The starting design is a small binder with two helices, set against a helical site on transcription elongation factor GreA from Actinomycetota.

Target sequence: MSKMQQLSQNAYDRLVAELADLTTRGRIDIARKIEAARELGDLSENGDYHAAKEEKGKMEGRIMHIESVLENCEIIAEIDVQTDVVSPGVTVSILYEGDETPELLLVGSIEEKRDDIDVVSPGSPLGEALLGGKAGDIVSFEAPHGVLKVEIVSIGN

Starting binder: NIKRKLVMIMIEIFEKIFDILELLAEQGLISVKTLIKIQQILTDIYLEIQDKVDEEEEEEEENQ

Predicted structure:
């Protein structure tokens, strides 16, 4: 059973647009590549033909994946997108116990890194402790030198 | 090969149809939703035909 995915409206719209592009221009482009490769020679020993077929398979796999996500997703409407709850893709300001200056973190993957914000993985001890938290919460996580406490000062930009 | 030639002609025709549909949508004569729906139907048809012709040619080469 595929897991229900929670998507922002923006992410949903991007997936719909990608699906539309793949199923229209993407399919025509790959069909062109297959036909161009067939003009070069025998199908069984044509590396370009087999490479184009492999590319088509990858594209069709992406199409199927997007279709599955869109069929099994819950769109987080503006009232369901809780900017006051830490979730993947949001920024959060935290204050370590004993510190006077909050730190700004993005909960997400390293691919979302920005120059002015450190990234924390949702799977890290700190990330796991932050997920689901609200402003004003004090959470604890295990660090190499013991348990640390942080306060969630604010969520979002 | 007549079937292969038909597939090549079909690609050329479908690309021109795609371009015309995009122009109609740009001019507001059809909706973007209609544009995408028609283009998706055409690619479904094209891929089915291309796949069938490809399969037939692969079988012929295996039998030679």
């Amino acid at each position: 059973m595929s897991k229900m995915q929670q998507l922002s409206q923006n992410a949903y719209d991007r997936l719909v647009a990608e699906l539309a592009d793949l199923t229209t221009r993407g399919r025509i482009d790959i069909a062109r590549k297959i036909e161009a490769a067939r003009e070069l020679g025998d199908l069984s020993e044509n590396g370009d033909y087999h490479a184009a077929k492999e590319e088509k398979g990858k594209m069709e796999g992406r199409i199927m994946h997007i279709e599955s996500v869109l069929e099994n997703c819950e769109i987080i409407a503006e009232i369901d997108v809780q900017t006051d709850v830490v979730s993947p893709g949001v920024t959060v300001s935290i204050l370590y116990e004993g510190d006077e200056t909050p730190e700004l973190l993005l909960v997400g993957s390293i691919e979302e890194k920005r120059d002015d914000i450190d990234v924390v993985s949702p799977g890290s001890p700190l990330g796991e402790a932050l997920l689901g938290g609200k402003a004003g919460d004090i959470v604890s996580f295990e660090a190499p030198h013991g348990v640390l406490k942080v306060e969630i000062v604010s969520i979002g930009n | 090969n007549i079937k292969r030639k038909l597939v090549m002609i079909m690609i050329e025709i479908f690309e021109k149809i795609f371009d015309i549909l995009e122009l109609l949508a740009e001019q507001g004569l059809i909706s973007v939703k209609t544009l995408i729906k028609i283009q998706q139907i055409l690619t479904d048809i094209y891929l089915e035909i291309q796949d069938k012709v490809d399969e037939e040619e692969e079988e012929e080469e295996e039998n030679q």

The binder's first helix runs along target R25, I28, R32 and E35, while its second crosses target T24, R27 and A31 and reaches toward K53. Hydrophobic contacts fill the middle, flanked by salt bridges from the binder's acidic residues. All structures and binding outcomes here are predictions, with no experiment behind them.

Every replacement is in the binder, and each variant is made from and compared with the incumbent, the best design so far.

## Variant 1

Should E57D go into the affinity-maturation round?

Result: No; it is predicted to undermine binding. Binder E57 forms a salt bridge with target R38, and the variant cannot be placed reliably. Aspartate keeps the charge but is a carbon shorter, so reach may matter.

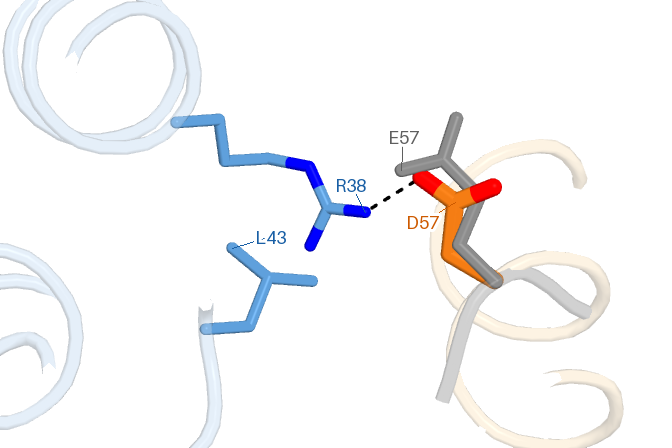
E57D near target R38 and L43, with the old side chain gray, the new one orange and target residues blue. Each close-up shows one of several predicted models, with close polar atoms joined by dashes; the text goes by what most predictions agree on, which may be fewer bonds.

## Variant 2

Is L6G+E58A harmful or helpful to the complex?

Result: Harmful, as modelled. Binder L6 has no lasting target contact, whereas E58 hydrogen-bonds to target Y49. The variant's placement is uncertain. Alanine cannot make that bond and glycine tends to loosen helices, so either could be responsible.

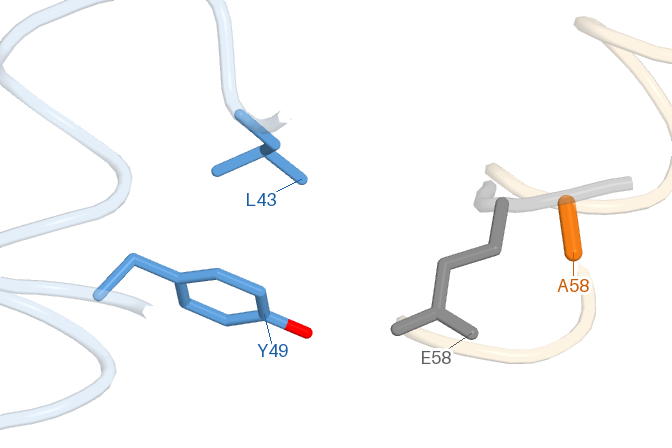
E58A near target L43 and Y49.

## Variant 3

Before E58Q is ordered, does it hurt binding?

Result: Yes, predicted binding suffers. No dependable binding arrangement emerges. Glutamine could still hydrogen-bond to target Y49, which suggests that the glutamate's charge contributes.

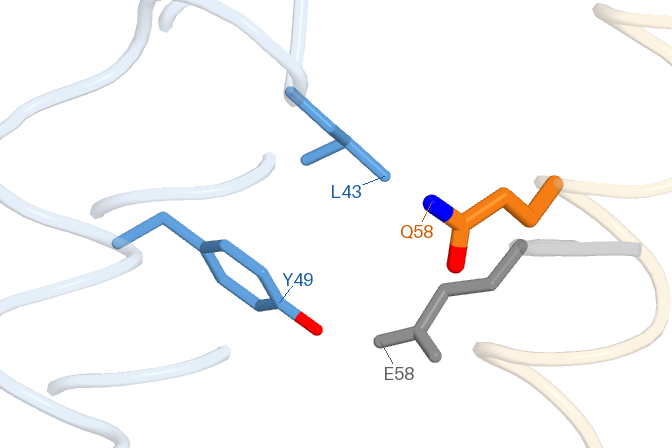
E58Q near target L43 and Y49.

## Variant 4

Should D19E+Q40D go into the next round?

Result: No; expected binding falls sharply. In the incumbent, binder D19 pairs with target R25, and Q40 rests against and hydrogen-bonds to target T23. The variant finds no convincing position. Altered reach at either site could explain this.

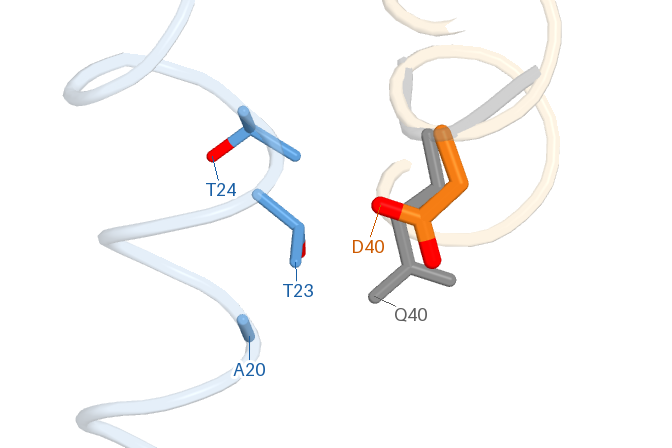
Q40D near target A20, T23 and T24, with the variant laid onto the earlier design's pose.

## Variant 5

Is M8L harmful or helpful?

Result: Neither; the prediction is roughly neutral. Binder M8 only grazes target E35 and E39. Leucine settles against E35, but binder R4 and I11 stop packing there, so the changes may cancel. The incumbent stays.

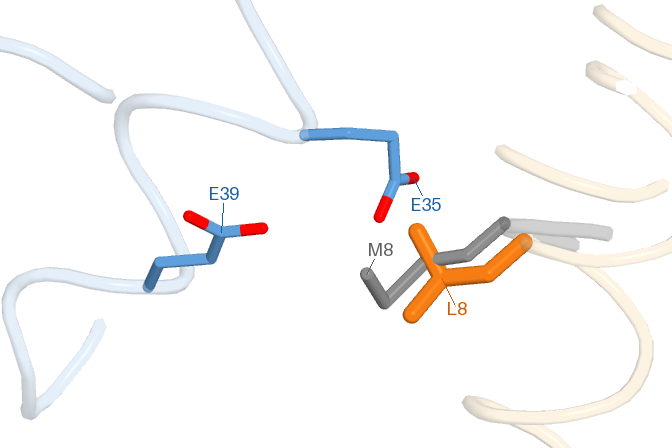
M8L near target E35 and E39.

## Variant 6

Does E61D hurt binding?

Result: No, it is essentially neutral in the model. Binder E61 hydrogen-bonds to the backbone of target L43 and S44 but lies near the like-charged D42. Aspartate gives up both the bonds and the likely repulsion, while binder I11 shifts from target E35 to I28. The incumbent stays.

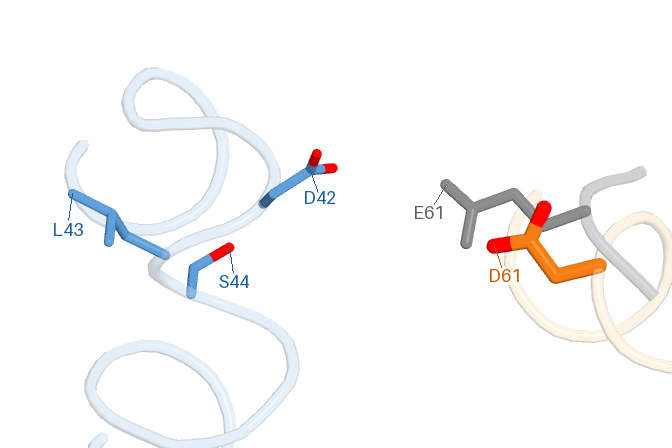
E61D near target D42, L43 and S44.

## Variant 7

Should E15N+D54I be carried forward?

Result: No; it is predicted to weaken binding. Binder E15 lies against target I28 and pairs with R32, while binder D54 pairs with target K53. The variant has no trustworthy placement. Losing either charge is a plausible cause.

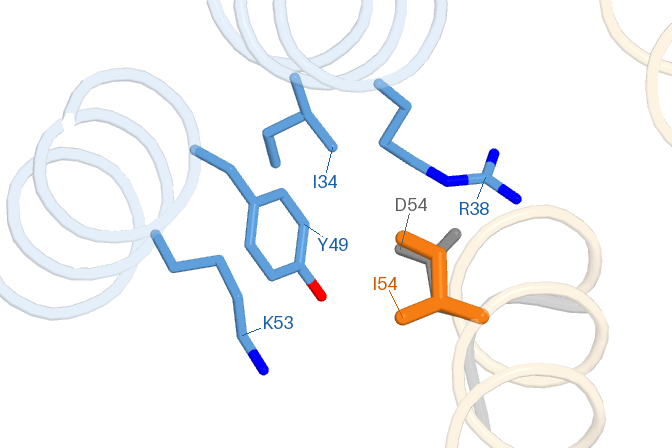
D54I near target I34, R38, Y49 and K53.

## Variant 8

Is R4H+F14V harmful or helpful?

Result: Helpful, by prediction, and it becomes the incumbent. Binder R4 pairs with target E35 but sits near the positive R38; histidine instead hydrogen-bonds to R38. Binder V14 nestles against target I28, which phenylalanine only brushed. Less repulsion and a closer hydrophobic fit could each contribute.

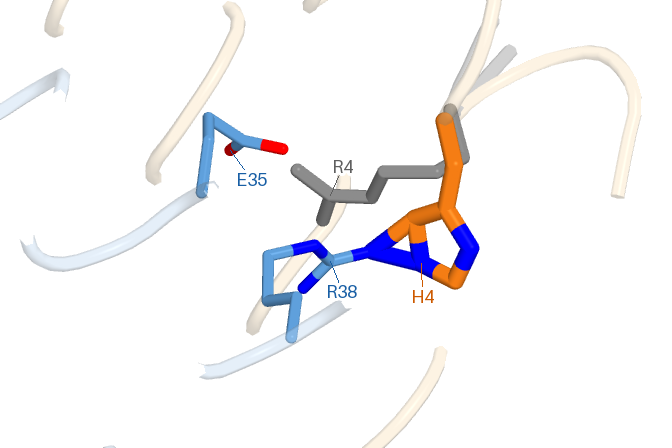
R4H near target E35 and R38.

## Variant 9

Before E12D+D54E is ordered, does it hurt binding?

Result: No, it helps computed binding and becomes the incumbent. Binder D12 forms a salt bridge with target R32, which glutamate scarcely reached. Binder E54 keeps the bridge to target K53 and avoids the like-charged E35, though contacts with R38 and Y49 go. Neither replacement can take the credit alone.

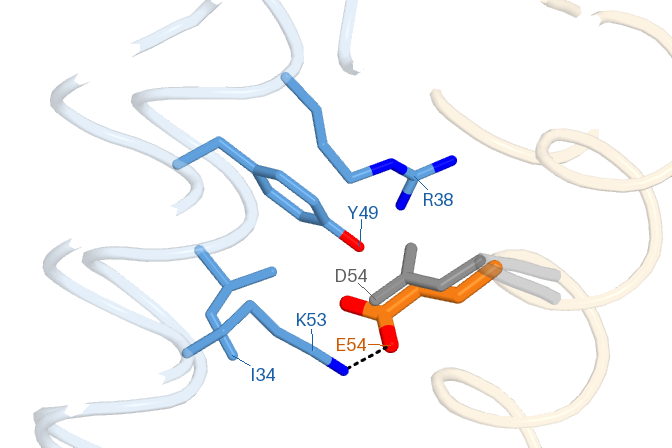
D54E near target I34, R38, Y49 and K53.

## Variant 10

Should D44Q+Q50Y go into the next round?

Result: No; it is expected to undermine binding. Binder Q50 hydrogen-bonds to target E35 and the backbone of A31, whereas tyrosine only skims the surface. Binder position 44 loses a marginal contact with target R27. The missing hydrogen bonds seem the likelier cause.

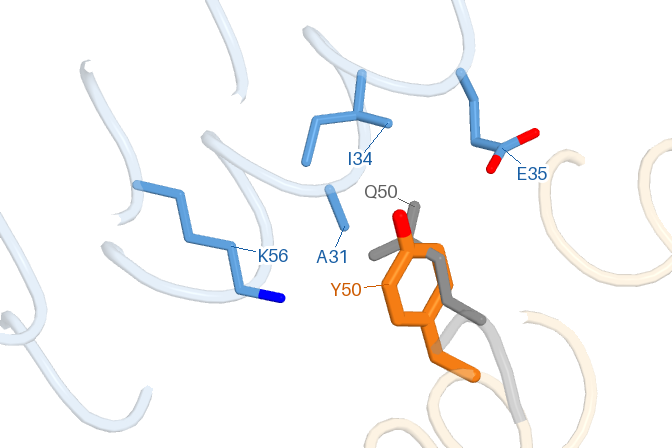
Q50Y near target A31, I34, E35 and K56.

## Variant 11

Is E26K+L35K harmful or helpful?

Result: Very harmful, as modelled. Neither binder position holds a target contact before or after, and small shifts elsewhere do not explain so large a drop. Added positive charge may be unwelcome near this arginine-rich site, or losing leucine may destabilize the binder.

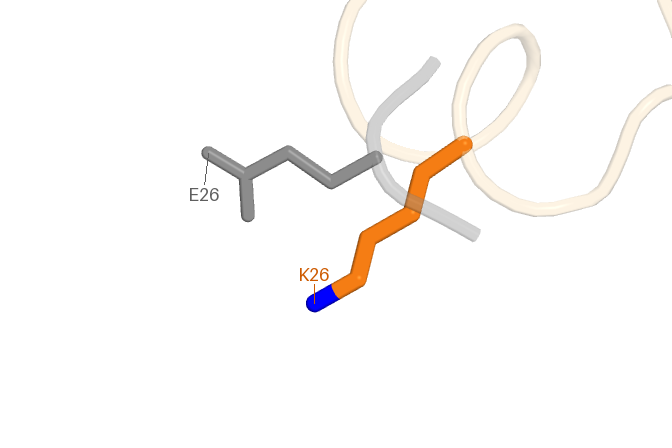
E26K, with no target residue close enough to be drawn.

## Variant 12

Does Q50F+D51N hurt binding?

Result: Yes, predicted binding suffers. Binder F50 lies against target A31, I34 and E35 but cannot make glutamine's hydrogen bonds. Binder N51 gives up the salt bridge to target K56. The added hydrophobic contact apparently fails to offset these losses.

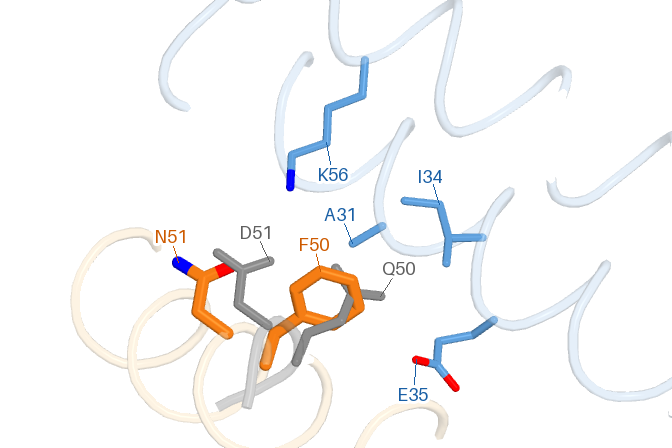
Q50F+D51N near target A31, I34, E35 and K56.

## Variant 13

Should M8W+L47K be carried forward?

Result: No; modelled binding is much weaker. In the incumbent, binder M8 rests against target E35 and binder L47 against target R27. The variant cannot be positioned with confidence. Tryptophan may be too bulky, and lysine would bring a positive charge beside an arginine.

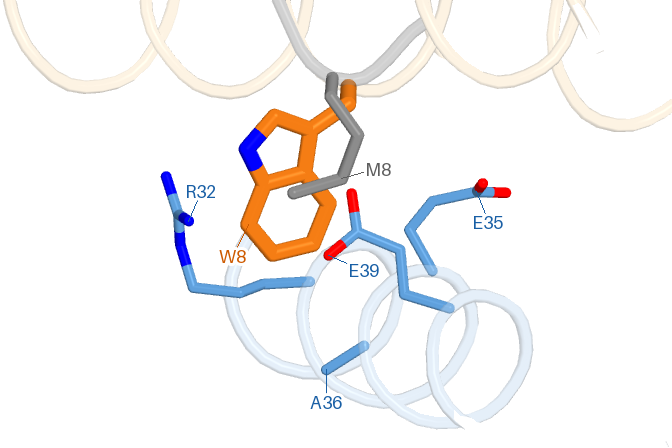
M8W near target R32, E35, A36 and E39.

## Variant 14

Is Y46V harmful or helpful?

Result: Helpful in the prediction, giving a new incumbent. Binder Y46 lies against target A31, while the smaller valine meets I28, plausibly a snugger hydrophobic match. Binder I11 leaves target I28, and binder E58 loses its hydrogen bond to target Y49, so that bond looks dispensable here.

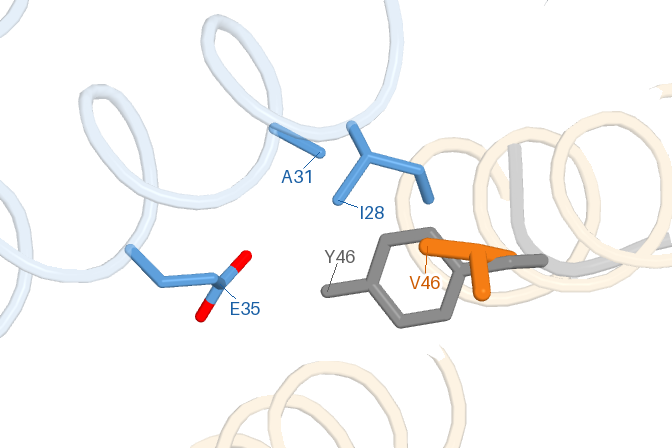
Y46V near target I28, A31 and E35.

## Variant 15

Before D12E+Q50V is ordered, does it hurt binding?

Result: Yes, expected binding suffers. Binder position 12 loses its salt bridge to target R32. Binder V50, short and nonpolar, only grazes target A31 and E35, where glutamine made hydrogen bonds. Either loss could matter.

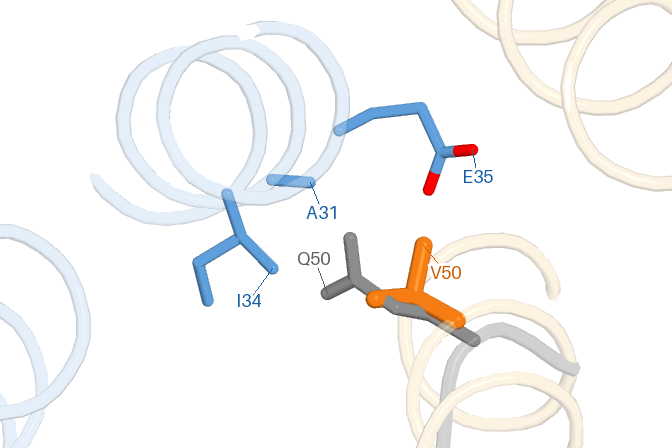
Q50V near target A31, I34 and E35.

## Variant 16

Should Q39M go into the next round?

Result: Yes; it is predicted to boost binding and becomes the incumbent. Both binder side chains lie against target T24, but methionine may better suit the threonine's methyl group. Contacts also shift elsewhere, with binder M8 gaining target R32 and A36, so the benefit may not be purely local.

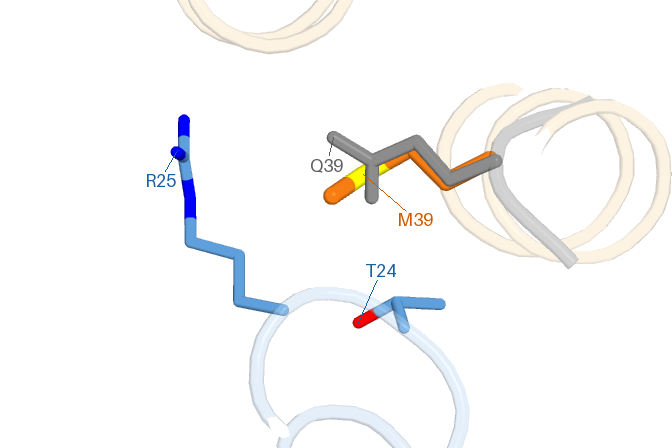
Q39M near target T24 and R25.

## Variant 17

Is D12E harmful or helpful?

Result: Neither; computed binding is about the same, and the incumbent stays. The binder's salt bridge to target R32 fades at little apparent cost. This points to Q50V as the liability in variant 15 and hints that D54E mattered more in variant 9, although the backgrounds differ.

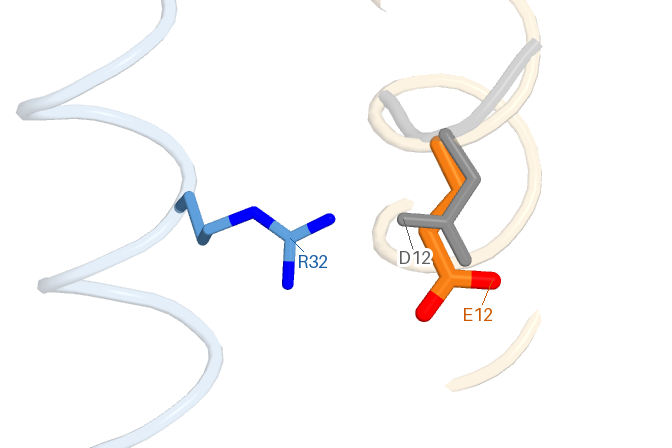
D12E near target R32.

## Variant 18

Does F18D+L47I hurt binding?

Result: Yes, predicted binding suffers badly. Binder F18 covers target R25 and I28, whereas aspartate loses touch with both, and the salt bridges from binder D19 and E22 to target R25 disappear. Binder I47 keeps leucine's contact with target R27. Losing the aromatic ring is the likelier cause, though it is not tested alone.

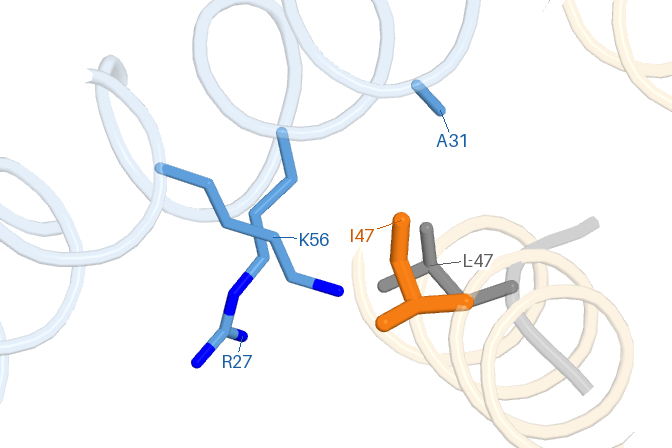
L47I near target R27, A31 and K56.

## What this target wants

The best design is the incumbent from variant 16, carrying R4H+E12D+F14V+Q39M+Y46V+D54E. It has a confidently modelled interface and is predicted to bind far better than the start.

Final binder: NIKHKLVMIMIDIVEKIFDILELLAEQGLISVKTLIKIMQILTDIVLEIQDKVEEEEEEEEENQ

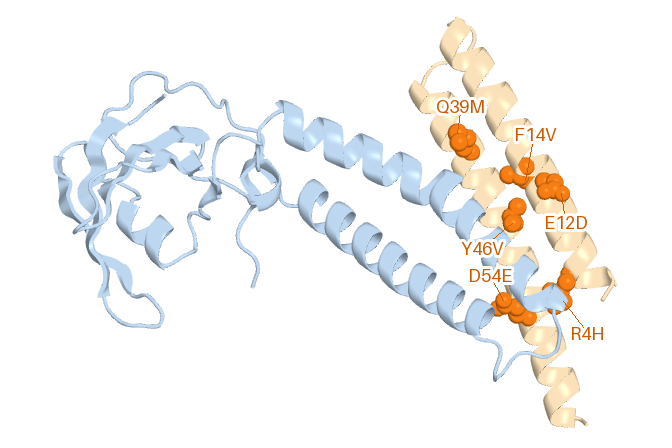
The final complex, with the target pale blue, the binder pale orange and side chains that differ from the start as orange spheres.

The predictions favor a hydrophobic center around target I28, with compact valines at binder positions 14 and 46 alongside F18. Binder M39 covers target T24, and L47 lies along target R27. Binder position 50 appears to need hydrogen bonds to target E35 and the A31 backbone: every variant replacing its glutamine fares worse, though each also carries a second replacement.

Around that center, the models favor acidic binder side chains facing the target's positive ones: E15 at R32, D19 and E22 at R25, E54 at K53 and E57 at R38. Histidine at binder position 4 seems to suit target R38, while positions 12 and 61 accept either acid.

The predictions argue against shortening binder E57 or neutralizing E58. With less certainty, because these replacements come in pairs, they also discourage adding lysines, placing tryptophan at position 8, shortening Q40 or trading F18 for a charged side chain.